# Fitting a minibinder to a bacterial lipoyl-binding domain protein

The surface this binder covers is mostly beta strand, rich in aliphatic and aromatic side chains with a few charges among them. It belongs to a lipoyl-binding domain-containing protein from a candidate division KSB1 bacterium.

Target sequence: MTLSVTIGEHSFSIKNINLAEHTADVNGAPVRFDFKHIHGELYSLLVNDRSYSVQINSADGADEIRLGPHIFNAVVEDAQSLALRRLKTQAQPANSEVIIKAPMPGLITRILTAPGKTVRAGQALIVIEAMKMENELKAPSDGVIAEVLAEAQSPVDKGAVLIKIKSA

Starting binder: SSDPEITIEVPEDAGSPAEQFLEALRILLADARRAGLSREERIAAIMLLYELFMEDPEYREAIERMRN

Here is the predicted structure of the unmutated complex.
């Protein structure tokens, strides 16, 4: 197993992690460590004359990680969610228009937004009734409503353009 | 036939040294699960990542100042 971390000009590398042999290569130098399960969720690591303890409490896709005196809370992200978050932290490209289309044939029952309004990702914009069920269409990203082409109480076909959003 | 390899790239402008450590930790957690690392392998990787950052005085100082 190999772990490499790069932050600007800083490079950190852990290679050949072997729990059975208690060895790893840390920044190109061989290191021996002692890694043990103590009790329950408690683990210990001895490396470079330092002793660490860690507890990991896992519940409902979230991990609470206690490392020495520090507590870290991490939500486990799938690859898609992580990729989307990374794209948001980079400068967004110039393409600023998002188009909301009907995912199925149905009747528009309510329009929850208007041109000029600011919306956030996940905010409900339109309600469509299909198969006697109400379905909320939500903003896929933050932005400002540019156009509302849908009309309340109007039938629409799959793929009909309903709303145009300028990304923020 | 290939060993798992986890590469973490954190932009230097991702924030303070503490925020850079947290970002590296989040990437490690996600990639370790995708690579199929066992629970013990994931825990060992987390602890070794922490040791690496704690060896650098700037990161150590920033991490020690973090609130829970």
């Amino acid at each position: 197993m190999t772990l490499s971390v790069t932050i600007g000009e800083h490079s950190f590398s852990i290679k050949n992690i072997n729990l059975a042999e208690h060895t790893a290569d840390v920044n190109g130098a061989p290191v021996r460590f002692d890694f043990k399960h103590i009790h329950g969720e408690l683990y210990s690591l001895l490396v470079n004359d330092r002793s660490y303890s860690v507890q990991i409490n896992s519940a409902d896709g979230a991990d609470e990680i206690r490392l020495g005196p520090h507590i870290f809370n991490a939500v486990v992200e799938d690859a898609q969610s992580l990729a989307l978050r990374r794209l948001k932290t980079q400068a967004q490209p110039a393409n600023s228009e998002v188009i909301i289309k009907a995912p199925m044939p149905g009747l528009i029952t309510r329009i929850l937004t208007a041109p000029g309004k600011t919306v956030r990702a996940g905010q409900a914009l339109i309600v469509i009734e299909a198969m006697k069920m109400e379905n909320e269409l939500k903003a896929p990203s933050d932005g400002v409503i540019a156009e509302v082409l849908a009309e309340a109480q109007s039938p629409v076909d799959k793929g009909a353009v309903l709303i145009k959003i300028k990304s923020a | 036939s290939s060993d798992p390899e986890i590469t973490i790239e954190v932009p230097e402008d991702a924030g303070s040294p503490a925020e850079q450590f947290l970002e590296a930790l989040r990437i490690l957690l996600a990639d370790a699960r995708r690579a199929g690392l066992s629970r013990e392998e994931r825990i060992a990787a987390i602890m070794l990542l922490y040791e690496l950052f704690m060896e650098d005085p700037e990161y150590r100082e920033a991490i020690e100042r973090m609130r829970n």

The 68-residue binder pairs its strand with the target's first strand and lays three helices against the surrounding surface. Each variant carries binder substitutions and is compared with the reference, the best design so far. All structures and binding effects here, however plausible, are computed rather than measured.

## 1. E23Y/M47V/L48M

Binder E23 forms a salt bridge with target R85, while M47 and L48 cover a patch including target I14, F35, L45 and V54. Would you expect E23Y/M47V/L48M to destabilise the complex?

No, predicted stability is about the same, and the reference stays. Y23 rests on target L82 and L48's replacement reaches target A24 and F33, but V47 loses target F35 and V54. Gains and losses may cancel.

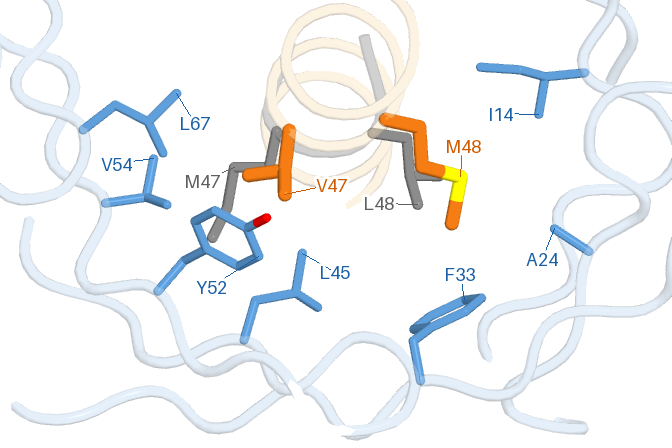
M47V/L48M near target I14, F33 and L45, with old side chains gray, new ones orange and target residues blue. The close-ups each come from a single predicted structure, whose polar contacts are dashed; some don't hold up in repeat predictions, and the text doesn't count them.

## 2. L22E/E58R

Binder L22 leans on target F72, and E58, in helix 3, has no lasting partner. Is L22E/E58R positive, negative or null for affinity?

Positive, the prediction says, so this becomes the reference. E22 still touches target F72, and R58 lies against target H10 and hydrogen-bonds to it. Arginine's reach may help, though neither substitution is tested alone.

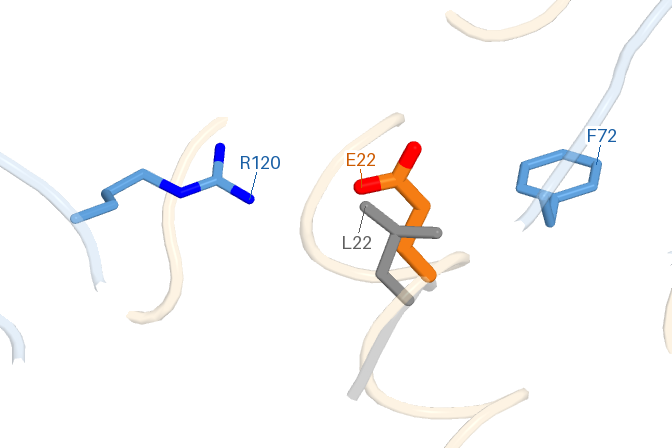
L22E beside target F72 and R120.

## 3. E12M/D31W/A44W

Binder E12 touches target I7 and G8, D31 has no regular contact, and A44 faces target L19 and F35. Would you agree that E12M/D31W/A44W makes a better binder?

Disagree; predicted binding is worse. No reliable placement emerges, so contacts cannot explain the result. Crowding where tryptophan replaces tiny A44 is one guess.

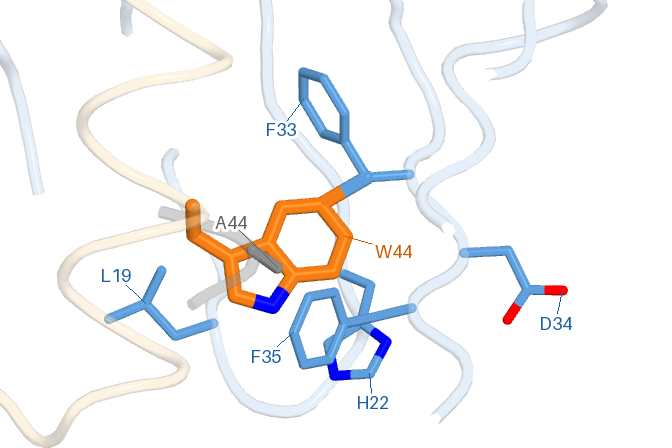
A44W among target L19, F33 and F35.

## 4. D3I/L25E/R58T

Binder D3 grazes target M1, L25 sits on target I65 and F72, and R58 bonds to target H10. Should D3I/L25E/R58T destabilise the complex?

Yes, the complex is predicted to weaken, and its arrangement is uncertain. Putting a charge against hydrophobic residues could be costly, as could losing the arginine.

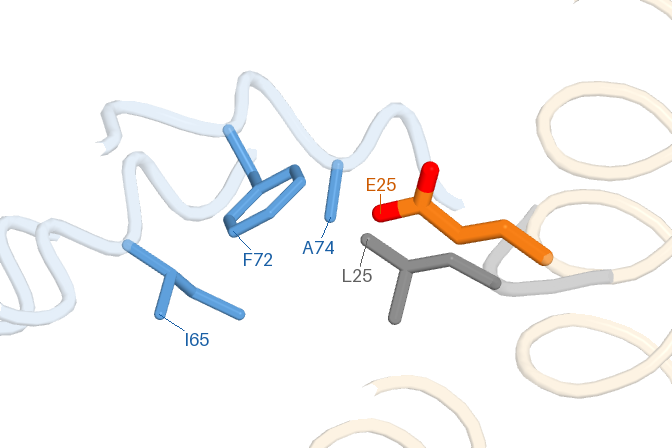
L25E facing target I65, F72 and A74.

## 5. I46L/E51D/D56V

Binder I46 contacts target I65 and L67, E51 bonds to target N48, R50 and Y52, and D56 brushes target F12. How would you rate I46L/E51D/D56V for affinity?

Positive, as modelled, and all three carry forward. L46 keeps target L67, the shorter D51 retains the salt bridge to target R50 and hydrogen bond to Y52, and V56 settles onto target F12. Valine probably suits that ring better than aspartate does.

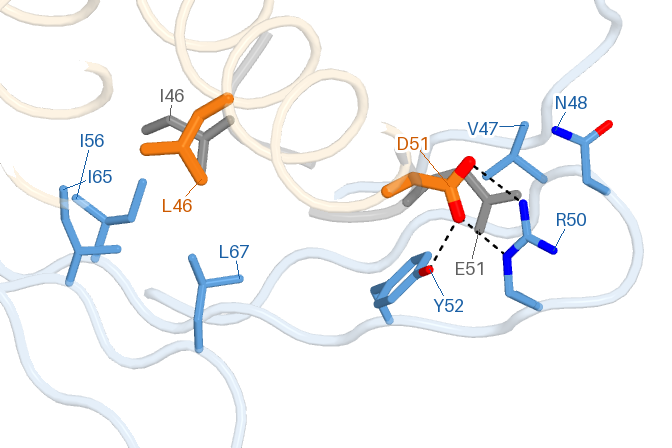
E51D and I46L with target R50, Y52, I65 and L67.

## 6. I6A/E40D

Binder I6 pairs with the target's strand and touches its L3, while E40 meets target F35. Is it fair to call I6A/E40D a better binder?

No, predicted binding is about equal, so the reference stands. A6 only skims target S4, and D40 keeps target F35. New contacts from helix 1 to target L3 and V75 may compensate.

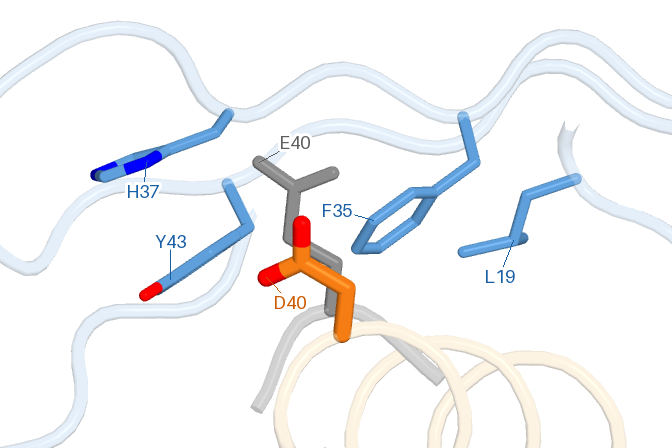
E40D near target F35, H37 and Y43.

## 7. E22Q/D51W/V56E

Binder E22 touches target F72, D51 bonds to target R50 and Y52, and V56 covers target F12. Would E22Q/D51W/V56E destabilise the complex?

Yes, computed stability falls. W51 reaches target V26 and V31 but gives up both polar bonds, Q22 loosens from target F72, and E56 puts charge against target F12. The added packing probably cannot repay these costs.

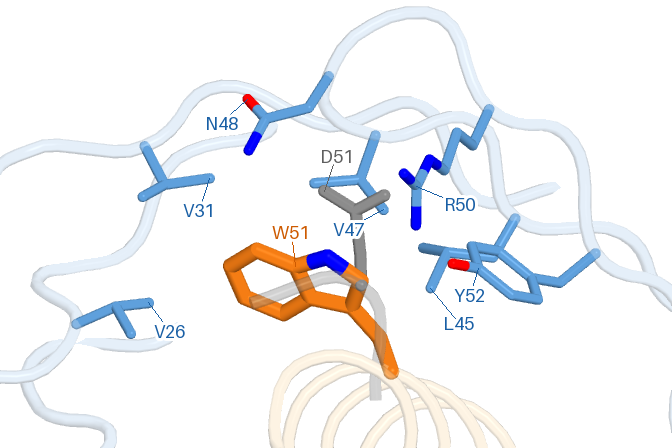
D51W among target V26, V31, R50 and Y52.

## 8. E23W/R26E/R33V

On binder helix 1, E23 lightly touches target L82, R85 and R86, R26 sits near the similarly charged target R85, and R33 grazes target V76. Is E23W/R26E/R33V positive, negative or null?

Negative for predicted affinity. Yet E26 forms a salt bridge with target R86, W23 meets target A83 and R86, and V33 rests on target V76. Helix 3 loses contacts with target H70 and F72, which may outweigh those gains.

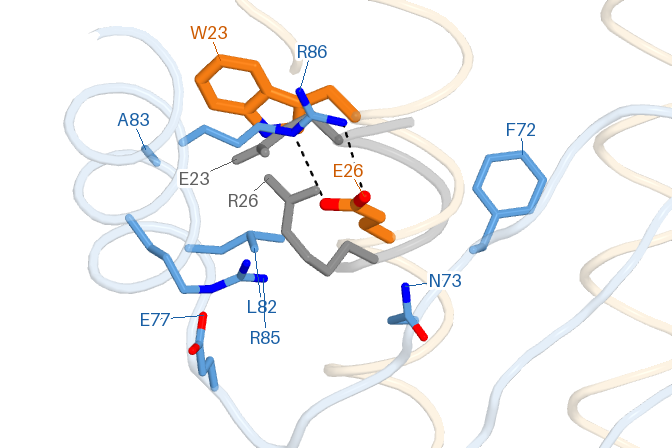
R26E and E23W near target F72, A83 and R86.

## 9. I8A/L37M/Y50W

Binder I8 touches target L3 and V5, L37 meets target M1, and Y50 lies on target Y52 and L67. Would you agree that I8A/L37M/Y50W beats the reference?

Agree; it is predicted to bind better and takes over. W50 extends to target H70 and F72, M37 adds target L3, and A8 loses that contact but preserves strand pairing. The broader ring plausibly fills this aromatic patch better, though its contribution is not isolated.

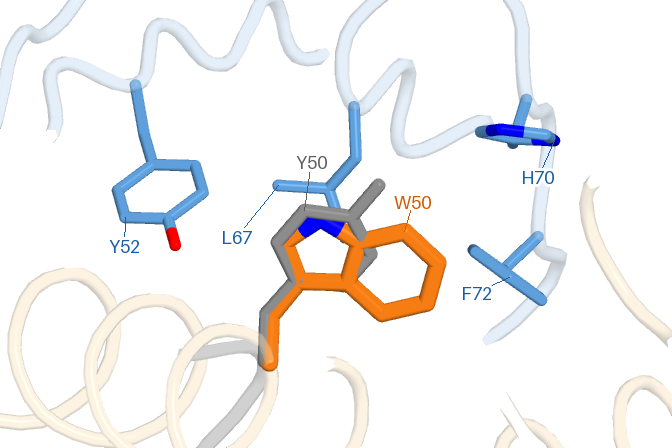
Y50W against target Y52, L67, H70 and F72.

## 10. E12D/Q20R/R26P

Binder E12 and Q20 touch target G8 and I7 respectively, while R26 contacts target A74 and bonds to the target's N73 backbone. Do you expect E12D/Q20R/R26P to destabilise the complex?

Yes, the predicted loss is large. D12 and R20 keep their neighbours, but P26 loses the hydrogen bond. Proline also lacks a backbone amide hydrogen and may distort helix 1.

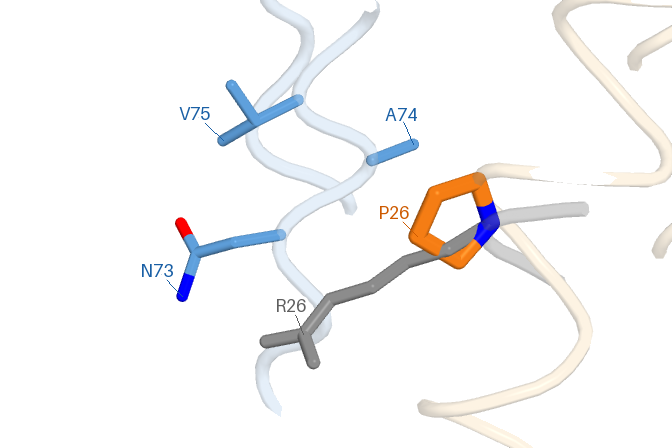
R26P near target N73, A74 and V75, with the old binder overlaid on the new pose.

## 11. E22L/M47F/D51E

Binder E22 bonds to the target's N73 backbone, M47 spans a patch including target F35, Y43 and V54, and D51 pairs with target R50. How does E22L/M47F/D51E rate for affinity?

Strongly negative, by prediction. L22 forfeits the hydrogen bond, and F47 gains target L67 but loses target F35, Y43, S44 and S53. Flexible methionine may fit where a rigid ring cannot. E51 keeps its partners, though its extra length could also matter.

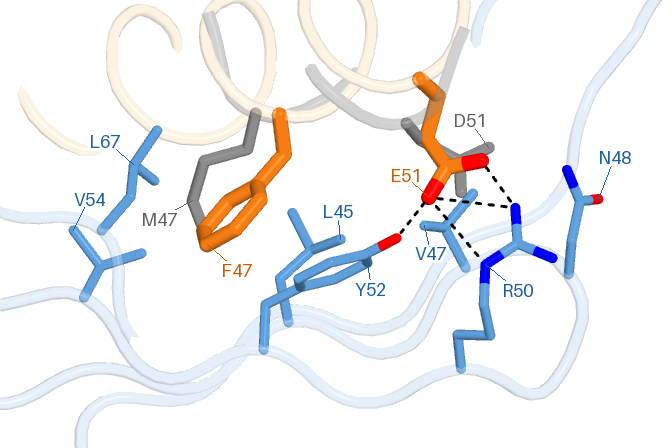
M47F/D51E with target L45, R50, Y52 and V54.

## 12. A8I/E40D/A44L

Binder A8 touches target V5, and both E40 and A44 meet target F35. Is A8I/E40D/A44L a better binder than the reference?

Yes, computed binding improves, making it the new reference. I8 and D40 keep the same partners, while L44 adds target F33 and L45. Filling that hydrophobic space is the likeliest explanation, although the three substitutions arrive together.

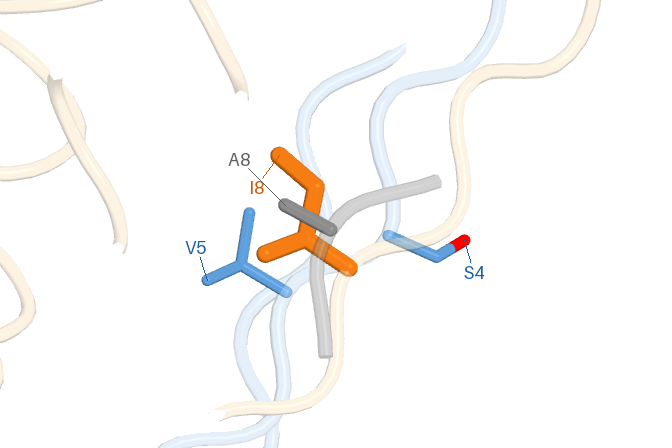
A8I beside target S4 and V5.

## 13. E5L/R26A/L44Y

Binder E5 touches target T2, R26 rests on target A74, and L44 nestles among target F33, F35 and L45. Should E5L/R26A/L44Y destabilise the complex?

Yes, modelled stability drops sharply. L5 keeps target T2, A26 hardly reaches the target, and Y44 adds target I17 and L19. Tyrosine may be too bulky or polar here, and shortening R26 may contribute.

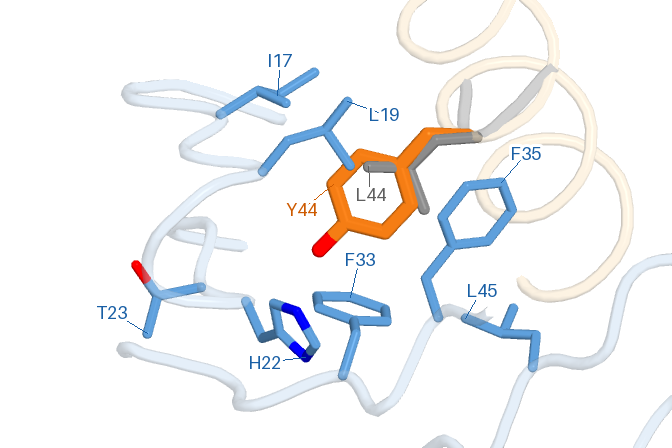
L44Y among target I17, L19, F33 and F35, with the old binder overlaid on the new pose.

## 14. I43G/W50Y/D51E

Binder I43 contacts target F35, Y43, I56 and V76, W50 covers target Y52, L67, H70 and F72, and D51 pairs with target R50. Is I43G/W50Y/D51E positive, negative or null?

Negative, with far lower predicted affinity. G43 scarcely meets target I56, Y50 loses target H70 and F72, and E51 retains the salt bridge. Lost packing is a likely cause, and glycine may also loosen helix 2.

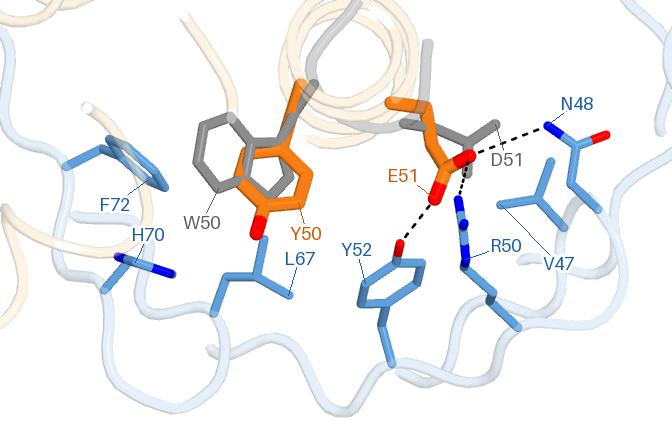
D51E and W50Y near target R50, Y52, H70 and F72.

## 15. E9Y/R26E/S38K

Binder E9 brushes target T6, R26 touches target A74, and S38 grazes target L19. Would you agree that E9Y/R26E/S38K improves binding?

Disagree; it is predicted to be about equal, and the reference is kept. Y9 rests on target T6, E26 keeps target A74, and K38 finds no lasting partner. These positions appear peripheral enough to tolerate the changes in charge.

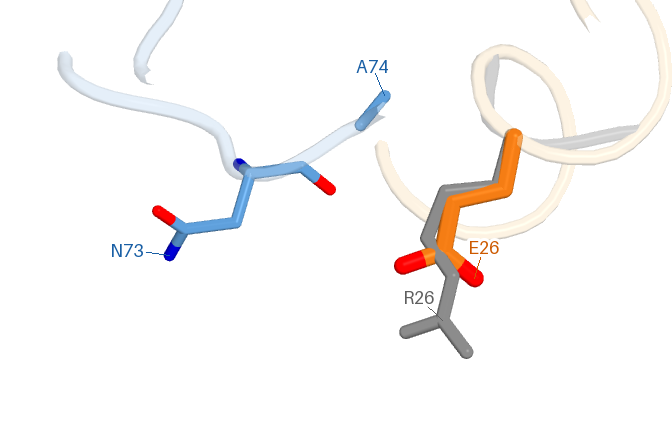
R26E beside target N73 and A74.

## 16. F21Y/L29F/L49Y

Binder F21 contacts target L67 and F72, L29 meets target V75 and V76, and L49 touches target V5 and F12. Would you expect F21Y/L29F/L49Y to destabilise the complex?

Yes, it is predicted to be much less stable. Y21 shifts to bond with target H70, F29 moves toward target I56 and I65, and Y49 hydrogen-bonds to the target backbone at L3 and F12. The new bonds may not repay the cost of burying hydroxyls and fitting larger side chains.

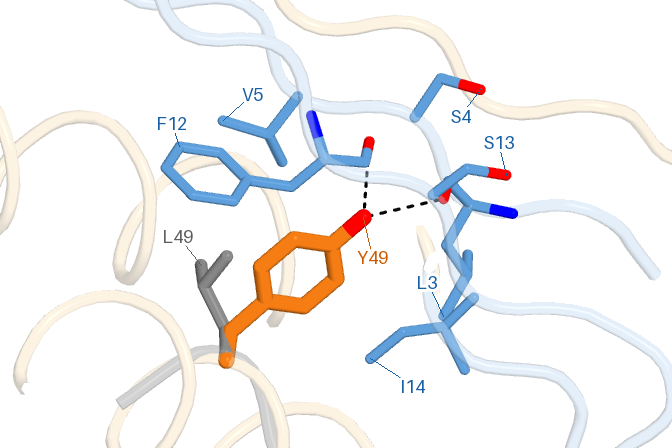
L49Y among target L3, V5, F12 and I14, with the old binder overlaid on the new pose.

## What this target wants

The best design is variant 12, predicted to bind far better than the start, with a confidently modelled interface. It carries L22E/L37M/E40D/A44L/I46L/Y50W/E51D/D56V/E58R.

Final binder: SSDPEITIEVPEDAGSPAEQFEEALRILLADARRAGMSRDERILALMLLWDLFMEVPRYREAIERMRN

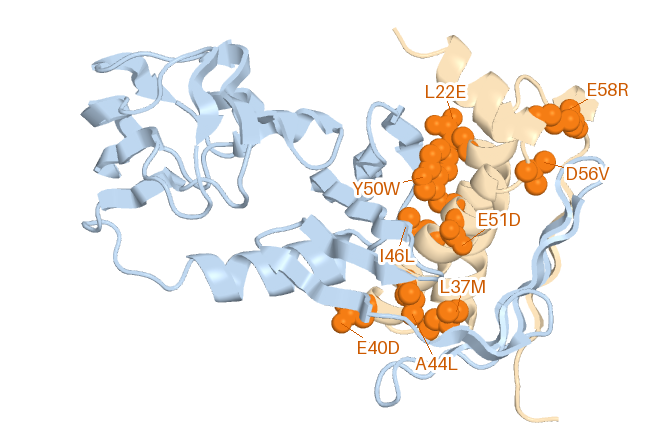
The final complex, with the target pale blue, the binder pale orange and side chains that differ from the start as orange spheres.

The predictions favor backbone pairing from binder positions 4, 6, 8 and 10 to target T2, S4, T6 and G8, with some freedom in side-chain size at 6 and 8. Helix 2 carries most of the packing: aliphatic residues at 43, 44, 46 and 49, flexible methionine at 47 and tryptophan at 50. Around that core, the favored binder has aspartate at 51 for target R50 and Y52, valine at 56 for target F12, and glutamate at 22 for the target's N73 backbone.

The predictions disfavor variants with proline or glycine in the contact helices, charge at binder position 25, or aromatic rings at 44, 47, 49 or 51. Each warning is inferred from grouped substitutions, but together they suggest that a side chain's fit matters more than how many neighbours it reaches.